Target, a DUF6309 family protein from Nocardiopsaceae (possibly a single domain of it): MKTIATVTPDDVLRRFRATHPVSDEVSRRTNEYAEGILDLASRQLGGTWHRVALDREDVLATVLPWHTGEGGELVLVDPEGTTVADAVDTLSSWEGRYIESNPVCWGKLAWHAAADPSPVFLSSSAVDHPYYERLERTDALTHLDGLHRMLAWALWGRLPDGPRLEAYVAGPL

Starting antibody Fv, heavy and light variable domains: VH: QVQLQESGPGLVKPSETLSLTCTVSGYSPFMDVLDNWIRQPFGKGLEWMGYIDLNGKTSFNPSLKNRVTISRDTSKNQFSLKLSSVTAADTAVYYCARTGDDGYILYWGQGTTVTVSS VL: DIQMTQSPSSLSASVGDRVTITCRASQDIDNYLNWYQQKPGKAPKLLIYYSSYRYSGVPSRFSGSGSGTDYTFTISSLQPEDIATYFCQQSYEDPWTFGGGTKLEIK

Structure prediction before any mutation:
């Protein structure tokens, strides 16, 4: 991971909005929720963000919070959390079962397999919020926004050897 | 394995405030859940009253004319409904409910009957 | 507000019959249409989300289709345990709204 600059919460919010266009009421609601998480991370972790460049190892080691598939039966990430690397292994072990029971989520992954990369938003430690309250790893890079992007990039071999993926990290590095 | 359970008085007098609490047990796997209050008068359809997200942002049914407040206590895994100035028309079964990812309502409480009567 | 017009309001059919229930939205809701089953004295239960996707554990005889303003729920071969009231619900725009329900009975 290479630190490029220290940035403000307003800089992060502008970048988030530039890469998350609002096209309908559903996208408006989804974006407002994510902005709330970014704001919470700002307030809890000292108000400092870093623009960074991630490499393959940085992304694979990023902690994901609890995430279940659309059907509710396939637990991709347990409440204690897991890394992007382990989540990719879990997805691969399910083969066609994931696609069959999670067509909307799979569509998001497939879209990001080909789409231009956009920045992900992380924290340097776990944020105090119900979404993160059971995480076992609390002092690692932790997902705030960009789960489907990171999974897709890992699944389709798009993670770079050197630090080239744009990301924003709340809190001290 | 998420379970929701409503609690509160089953009888409320006209013009008073109806107050209900939903206790959530288990852990929701979805990122952007919405916690809802939905009511159903006897023999009638379902009426969405409003939701609160995990950040505390709310949306309410405008048909309830600003009588609704929904709040969250994250330390207790609870969210609550207040409905002010109740009348007999507010007699219903009240459900608390939690969404999955796209606003489909996945987890429902058992429902609690609230009767508005003098 | 988006009005959901559900029809029929009641339906009587025999075991093995194909049952069709429709919902029409007053505007395009872009497939944000969900179907619920409610048995007497119980909370509703999700069957179909996003117009056509069966929720986990829902029997394959239940299906949904449609787009835009017109949506259809189908039971391909009615079973005795399917006696319930069925509701559609749009989640495209606040306030979320439900259809009036279809009470399904066995002859």
């Amino acid at each position: 991971m290479k630190t490029i600059a220290t940035v403000t919460p307003d800089d992060v919010l502008r970048r988030f909005r530039a890469t998350h266009p609002v096209s309908d009421e559903v996208s408006r609601r989804t974006n407002e929720y994510a902005e709330g998480i970014l704001d919470l991370a700002s307030r809890q972790l000292g108000g400092t963000w870093h623009r960074v460049a991630l490499d393959r190892e940085d992304v694979l080691a990023t902690v994901l919070p609890w995430h279940t598939g659309e059907g509710g039966e396939l637990v991709l990430v347990d409440p204690e959390g897991t890394t992007v690397a382990d989540a990719v292994d879990t997805l691969s072990s399910w083969e066609g079962r994931y696609i069959e029971s999670n067509p909307v989520c799979w569509g998001k992954l497939a879209w990001h397999a080909a789409a231009d990369p956009s920045p992900v938003f992380l924290s340097s430690s776990a944020v105090d919020h119900p979404y993160y309250e059971r995480l076992e790893r609390t002092d690692a890079l932790t997902h705030l926004d960009g789960l489907h992007r990171m999974l897709a990039w890992a699944l389709w071999g798009r993670l770079p050897d050197g630090p080239r993926l744009e990301a924003y990290v709340a809190g001290p590095l | 394995q998420v379970q929701l359970q409503e609690s509160g008085p089953g009888l409320v007098k006209p013009s008073e405030t109806l107050s209900l609490t939903c206790t959530v047990s288990g852990y929701s796997p979805f990122m952007d859940v919405l916690d809802n209050w939905i009511r159903q008068p006897f023999g009638k359809g379902l009426e969405w009253m409003g939701y609160i997200d995990l950040n505390g942002k709310t949306s309410f049914n405008p048909s309830l004319k600003n009588r609704v407040t929904i709040s969250r206590d994250t330390s207790k895994n609870q969210f609550s409904l207040k409905l002010s100035s109740v009348t007999a028309a507010d007699t219903a079964v009240y459900y608390c409910a939690r969404t999955g990812d796209d606003g489909y309502i996945l987890y429902w409480g058992q429902g609690t009957t609230v009767t508005v009567s003098s | 507000d988006i009005q959901m017009t559900q029809s029929p309001s009641s339906l009587s059919a025999s075991v093995g019959d194909r049952v069709t229930i429709t919902c029409r939205a007053s505007q395009d809701i872009d497939n944000y249409l969900n179907w619920y089953q409610q048995k007497p004295g119980k909370a509703p239960k999700l069957l179909i989300y996003y117009s056509s996707y069966r929720y986990s554990g829902v029997p394959s005889r239940f299906s949904g289709s449609g787009s835009g303003t017109d949506y259809t729920f189908t039971i391909s071969s009615l079973q005795p345990e399917d006696i319930a009231t069925y509701f559609c619900q749009q989640s495209y725009e606040d306030p979320w709204t439900f259809g009036g329900g279809t009470k399904l009975e066995i002859k």

The site combines a helical stretch of the target around R29 and Y33, a loop from W66 to E73, and patches near P103 and Y131. Binder residues are marked heavy or light, unmarked residues are the target's, and numbering is sequential along each chain. All structures and binding effects here are model predictions, not experimental findings.

The first mutant, heavy L54→I + heavy Y104→G, is a large predicted regression from the starting design. Heavy L54, in CDR-H2, rests against Y33 and H129, while heavy Y104, in CDR-H3, only grazes E70. The mutant cannot be placed reliably on the target, so there are no new contacts to read, and either change could be responsible.

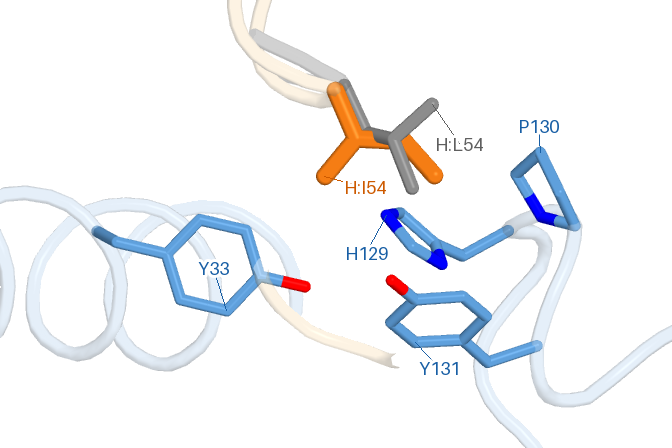
Heavy L54→I beside Y33, H129 and Y131, with the old side chain gray, the new one orange and target residues blue. Throughout, dashed lines are the polar contacts of just the one model drawn; some don't hold up in repeat predictions, and the text doesn't count them.

With heavy N55→V, the binder's hold is expected to loosen sharply. This CDR-H2 asparagine hydrogen bonds to H129 and the Y33 backbone, and lies against Y33 and G36. Again no dependable pose emerges. Valine probably gives up the polar bonds without reaching far enough to replace them.

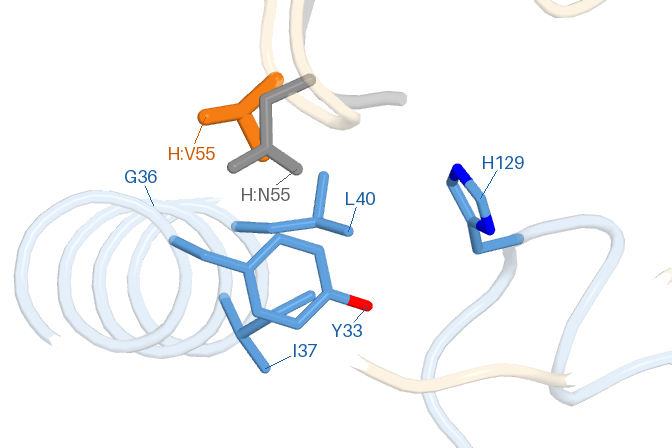
Heavy N55→V near Y33, G36, I37, L40 and H129.

When heavy Y51→F is introduced, the modelled complex is weaker. Both rings sit against R29 from CDR-H2, but the backbone bond between heavy P29 and T68 disappears, while light E93 meets E25. The tyrosine hydroxyl seems useful beside this charged helix, though the local contacts do not show why.

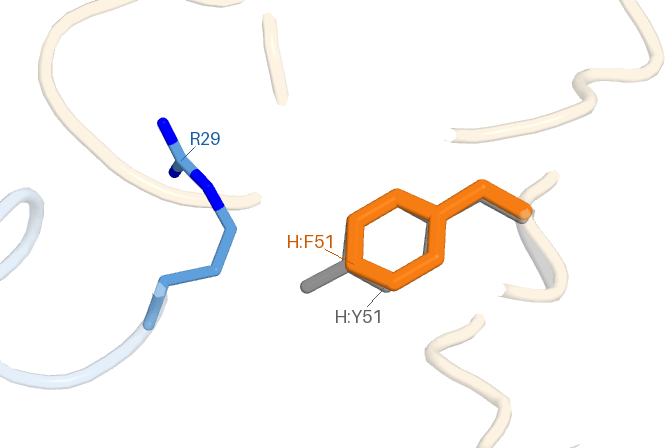
Heavy Y51→F beside R29.

Heavy L34→M + heavy N55→D greatly decreases predicted affinity. The changes replace a CDR-H1 leucine touching R29 and the asparagine bonded to Y33 and H129. Aspartate cannot donate a hydrogen bond as an amide can, which may matter, but the pose is too uncertain to separate the effects.

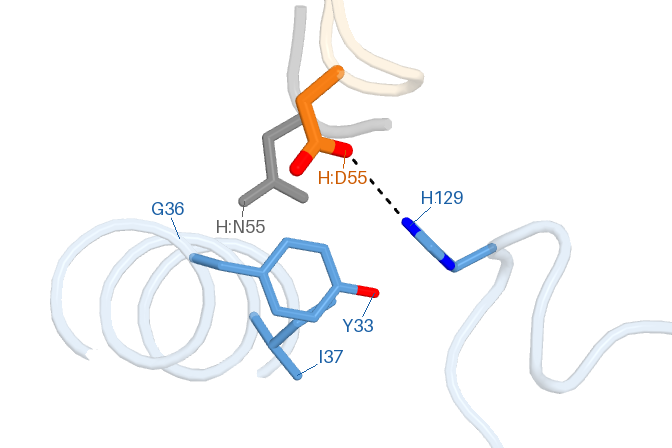
Heavy N55→D near Y33, G36, I37 and H129.

Heavy M31→S is a predicted improvement. In CDR-H1, methionine touches Y131 and H143 and bonds to Y33 through its backbone. Serine keeps the Y131 contact and instead bonds to the W66 backbone. The heavy P29 backbone bond to T68 is lost, and light E93 meets E25. The position may be poorly suited to methionine, though this exchange of contacts does not settle the reason. This mutant becomes the current lead.

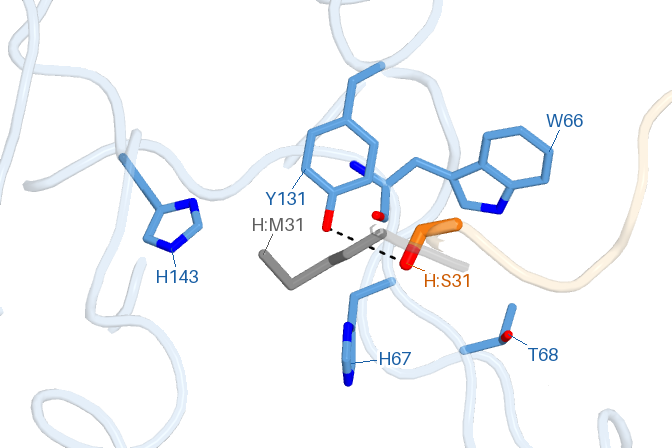
Heavy M31→S among W66, H67, T68, Y131 and H143.

Provided heavy S31→Q is present, the hold should stay about the same in the model. Glutamine still touches Y131 and bonds to H67 in place of W66. A longer side chain evidently fits, so small size alone is unlikely to explain serine's gain. The current lead keeps serine.

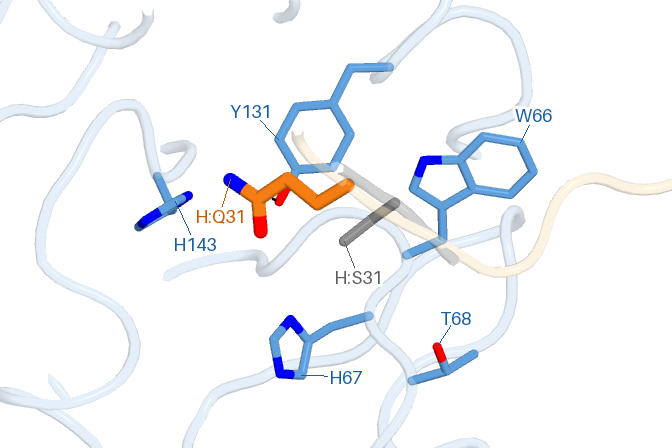
Heavy S31→Q among W66, H67, T68, Y131 and H143.

With heavy L54→V, the predicted complex is much weaker. Valine keeps leucine's contact with H129 and adds Y131, and light D94 gains a salt bridge to R29, but heavy N55 no longer lies against Y33. Valine and the earlier isoleucine both branch next to the backbone, which may distort this loop despite the added contacts.

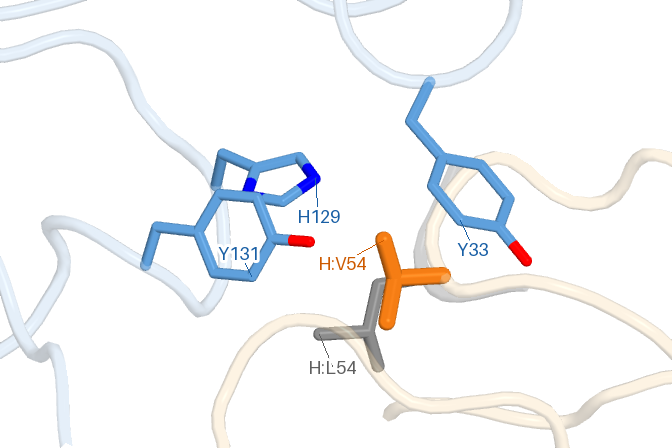
Heavy L54→V beside Y33, H129 and Y131.

Heavy N55→F + heavy Y104→E strongly lowers computed affinity. Phenylalanine trades asparagine's hydrogen bonds for a broader surface spanning Y33, G36, I37, L40 and H129. Heavy Y104 bonds to the E70 backbone in the current lead, whereas glutamate finds no lasting partner. An acid is plausibly unwelcome beside that acidic loop, but the pair does not isolate the cause.

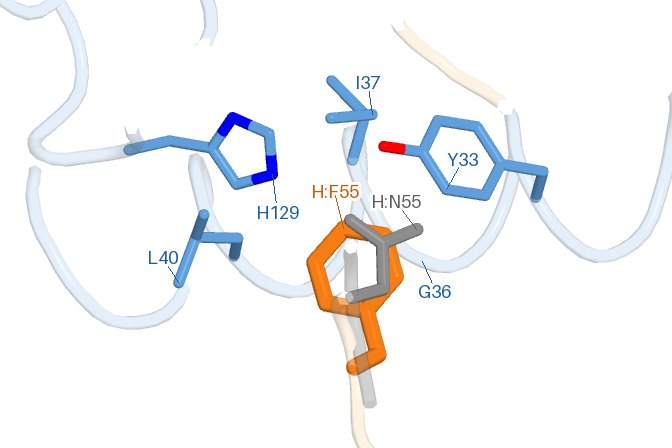
Heavy N55→F with Y33, G36, I37, L40 and H129.

Heavy S31→G + heavy Y51→D is a large predicted step back from the current lead. Glycine loses the W66 bond and Y131 contact, touching the target only through a backbone bond to Y33. Aspartate replaces the ring against R29 with a salt bridge, and heavy L34 leaves R29. Charge pairing apparently cannot make up for the lost side-chain surface, the extra flexibility of glycine, or both.

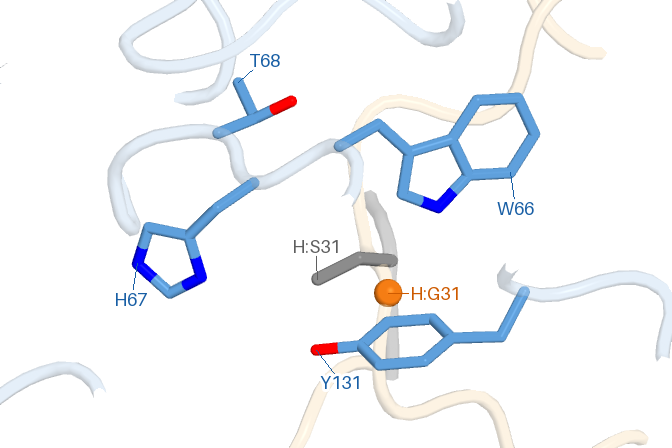
Heavy S31→G near W66, H67, T68 and Y131.

Given heavy N55→F + light Y55→Q, the hold is predicted to loosen greatly. Phenylalanine again extends to I37 and L40, and in CDR-L2 glutamine touches G71 as tyrosine does. Heavy D53 loses Y33 and heavy L54 loses H129, while CDR-H1 gains contacts around W66 and Y131. These shifts do not clearly explain so large a drop.

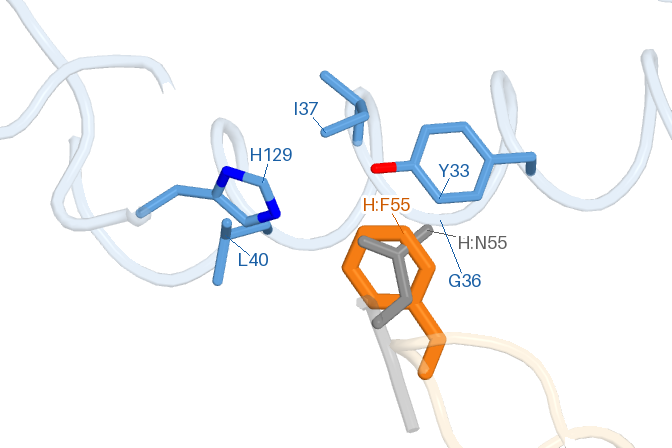
Heavy N55→F beside Y33, G36, I37, L40 and H129.

When heavy D53→N + light Y92→F is introduced, the modelled complex is tighter. The CDR-H2 asparagine touches Y33 more lightly than aspartate, and the CDR-L3 ring stays against D24. Elsewhere, the backbones of heavy S31 and light S91 bond to Y33 and R29, heavy P29 meets W66, and heavy L34 eases off R29. Removing a negative charge may help against a site rich in acids, though neither change is tested alone. Both pass into the current lead.

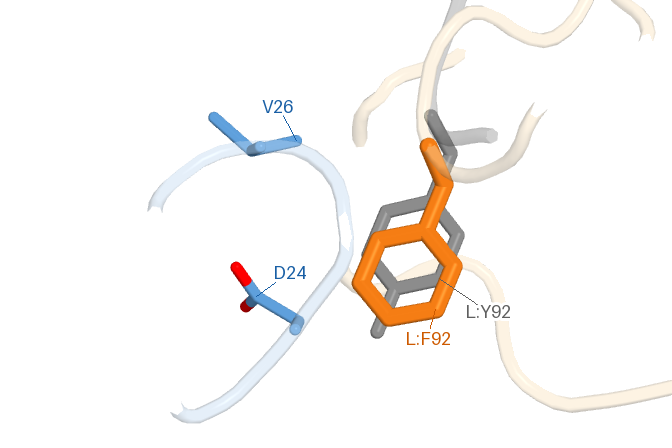
Light Y92→F beside D24 and V26.

Heavy D32→S leaves predicted affinity essentially unaltered. Either CDR-H1 residue rests against Y33. Heavy S31 loses its Y33 bond and Y131 contact, while heavy F30 bonds to Y131 and heavy D101 meets R29. The carboxylate seems dispensable, but removing it brings no gain, so aspartate stays.

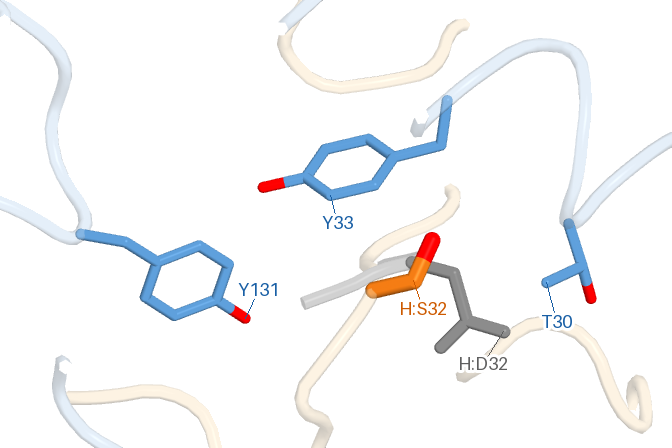
Heavy D32→S near T30, Y33 and Y131.

Heavy L34→I + light Y32→M is a steep predicted regression. Isoleucine, like leucine, only brushes R29, and methionine takes over the CDR-L1 tyrosine's contact with V26. The losses lie elsewhere: heavy P29 leaves W66, and the bonds from heavy S31 to Y33 and heavy Y104 to E70 vanish. One or both side chains may help position the surrounding loops.

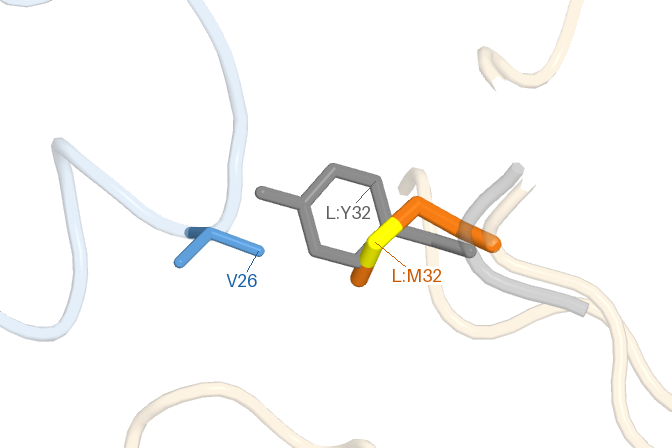
Light Y32→M beside V26.

With heavy S31→P + light Y55→Q, the hold is expected to remain much the same. Proline reproduces serine's contacts with Y33 and Y131, including the backbone bond. Glutamine gives up tyrosine's bond to the G71 backbone and now just skims that residue. Heavy D102 gains a salt bridge to R29, while heavy Y51 loses R29 and heavy Y104 its E70 bond. The changes may be neutral or may offset each other, and neither is kept.

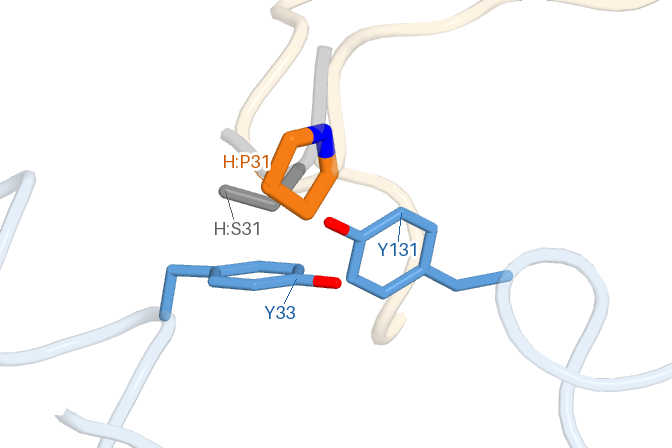
Heavy S31→P beside Y33 and Y131.

Once heavy N55→F + light E93→Y is introduced, the predicted complex is tighter. Phenylalanine again exchanges hydrogen bonds for contact extending to I37 and L40. In CDR-L3, a glutamate lying against E25 gives way to a tyrosine that hardly reaches it, plausibly easing repulsion, and light D30 no longer sits close to D24. Phenylalanine makes the same contacts in the earlier mutants that fared poorly, so the difference may lie in its partner change or in the background, which now includes heavy N53 and light F92. The pair joins the current lead.

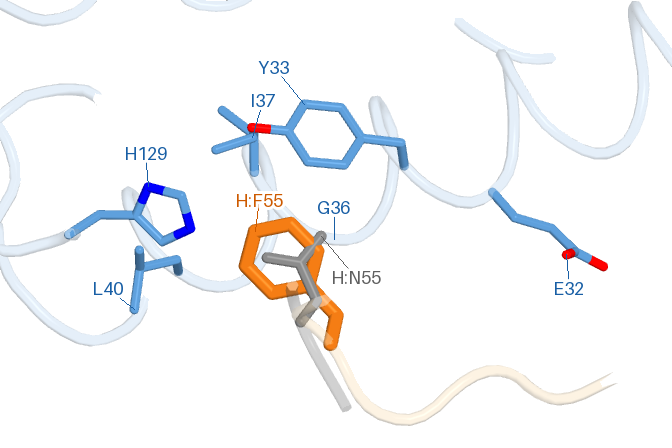
Heavy N55→F with E32, Y33, G36, I37, L40 and H129.

Heavy D101→S + light Y49→D decreases computed affinity. In CDR-H3, serine keeps aspartate's contacts with R29 but loses those with T30, including a hydrogen bond. Light Y49, a framework residue, lies against E70 and G71 and bonds to the backbones of G71 and S101. Aspartate there abandons these contacts and brings a negative charge close to E70. Heavy Y104 also loses its E70 bond. Either change could account for the decline, and neither is kept.

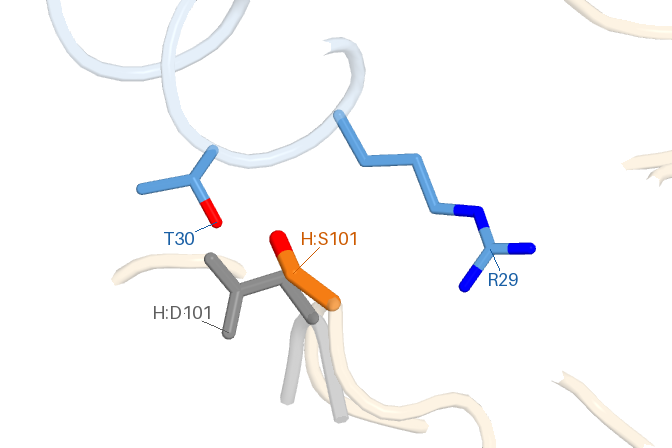
Heavy D101→S beside R29 and T30.

The best design carries heavy M31→S + heavy D53→N + heavy N55→F + light Y92→F + light E93→Y. It is predicted to bind far better than the start, with a confidently modelled interface.

Its sequence: VH: QVQLQESGPGLVKPSETLSLTCTVSGYSPFSDVLDNWIRQPFGKGLEWMGYINLFGKTSFNPSLKNRVTISRDTSKNQFSLKLSSVTAADTAVYYCARTGDDGYILYWGQGTTVTVSS VL: DIQMTQSPSSLSASVGDRVTITCRASQDIDNYLNWYQQKPGKAPKLLIYYSSYRYSGVPSRFSGSGSGTDYTFTISSLQPEDIATYFCQQSFYDPWTFGGGTKLEIK

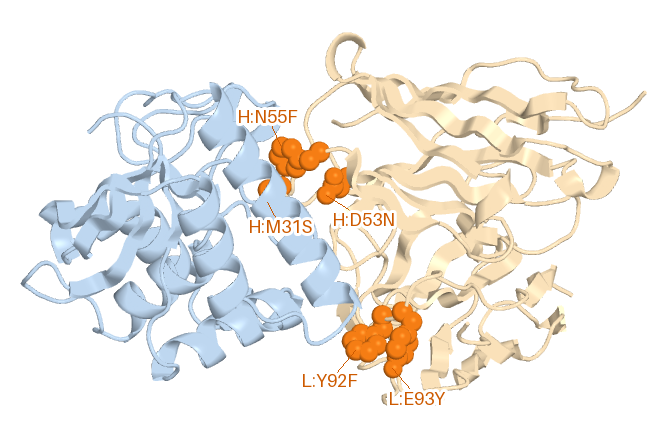
The final complex, with the target pale blue, the binder pale orange and side chains that differ from the start as orange spheres.

The predictions favor a binder that covers this site with aromatic rings and places charge selectively. On the target's helix, heavy Y51, heavy D101, light D94 and light W96 surround R29, and heavy Y51 also bonds to R28, a possible reason to keep its hydroxyl. Heavy F55 covers the hydrophobic patch of Y33, I37 and L40, but is favored only in combination, here with heavy N53, light F92 and light Y93. Heavy 54 does best as leucine. Heavy 31, beside Y33 and Y131, suits serine or glutamine better than methionine, and heavy 32 accepts aspartate or serine.

Along the E70 loop and the P103 patch, the modelled interface relies on tyrosines, which offer both a flat surface and a hydrogen bond: heavy Y104 and light Y49, Y50, Y53 and Y55. Heavy Y27 meets W66 and E133, and light Y32 and F92 cover V26. The predictions argue against valine at heavy 54 or 55 and, less firmly because the changes come in pairs, against replacing heavy L34 or light Y32 or adding acids near E70. An extra salt bridge or a broader contact does not by itself signal a better design.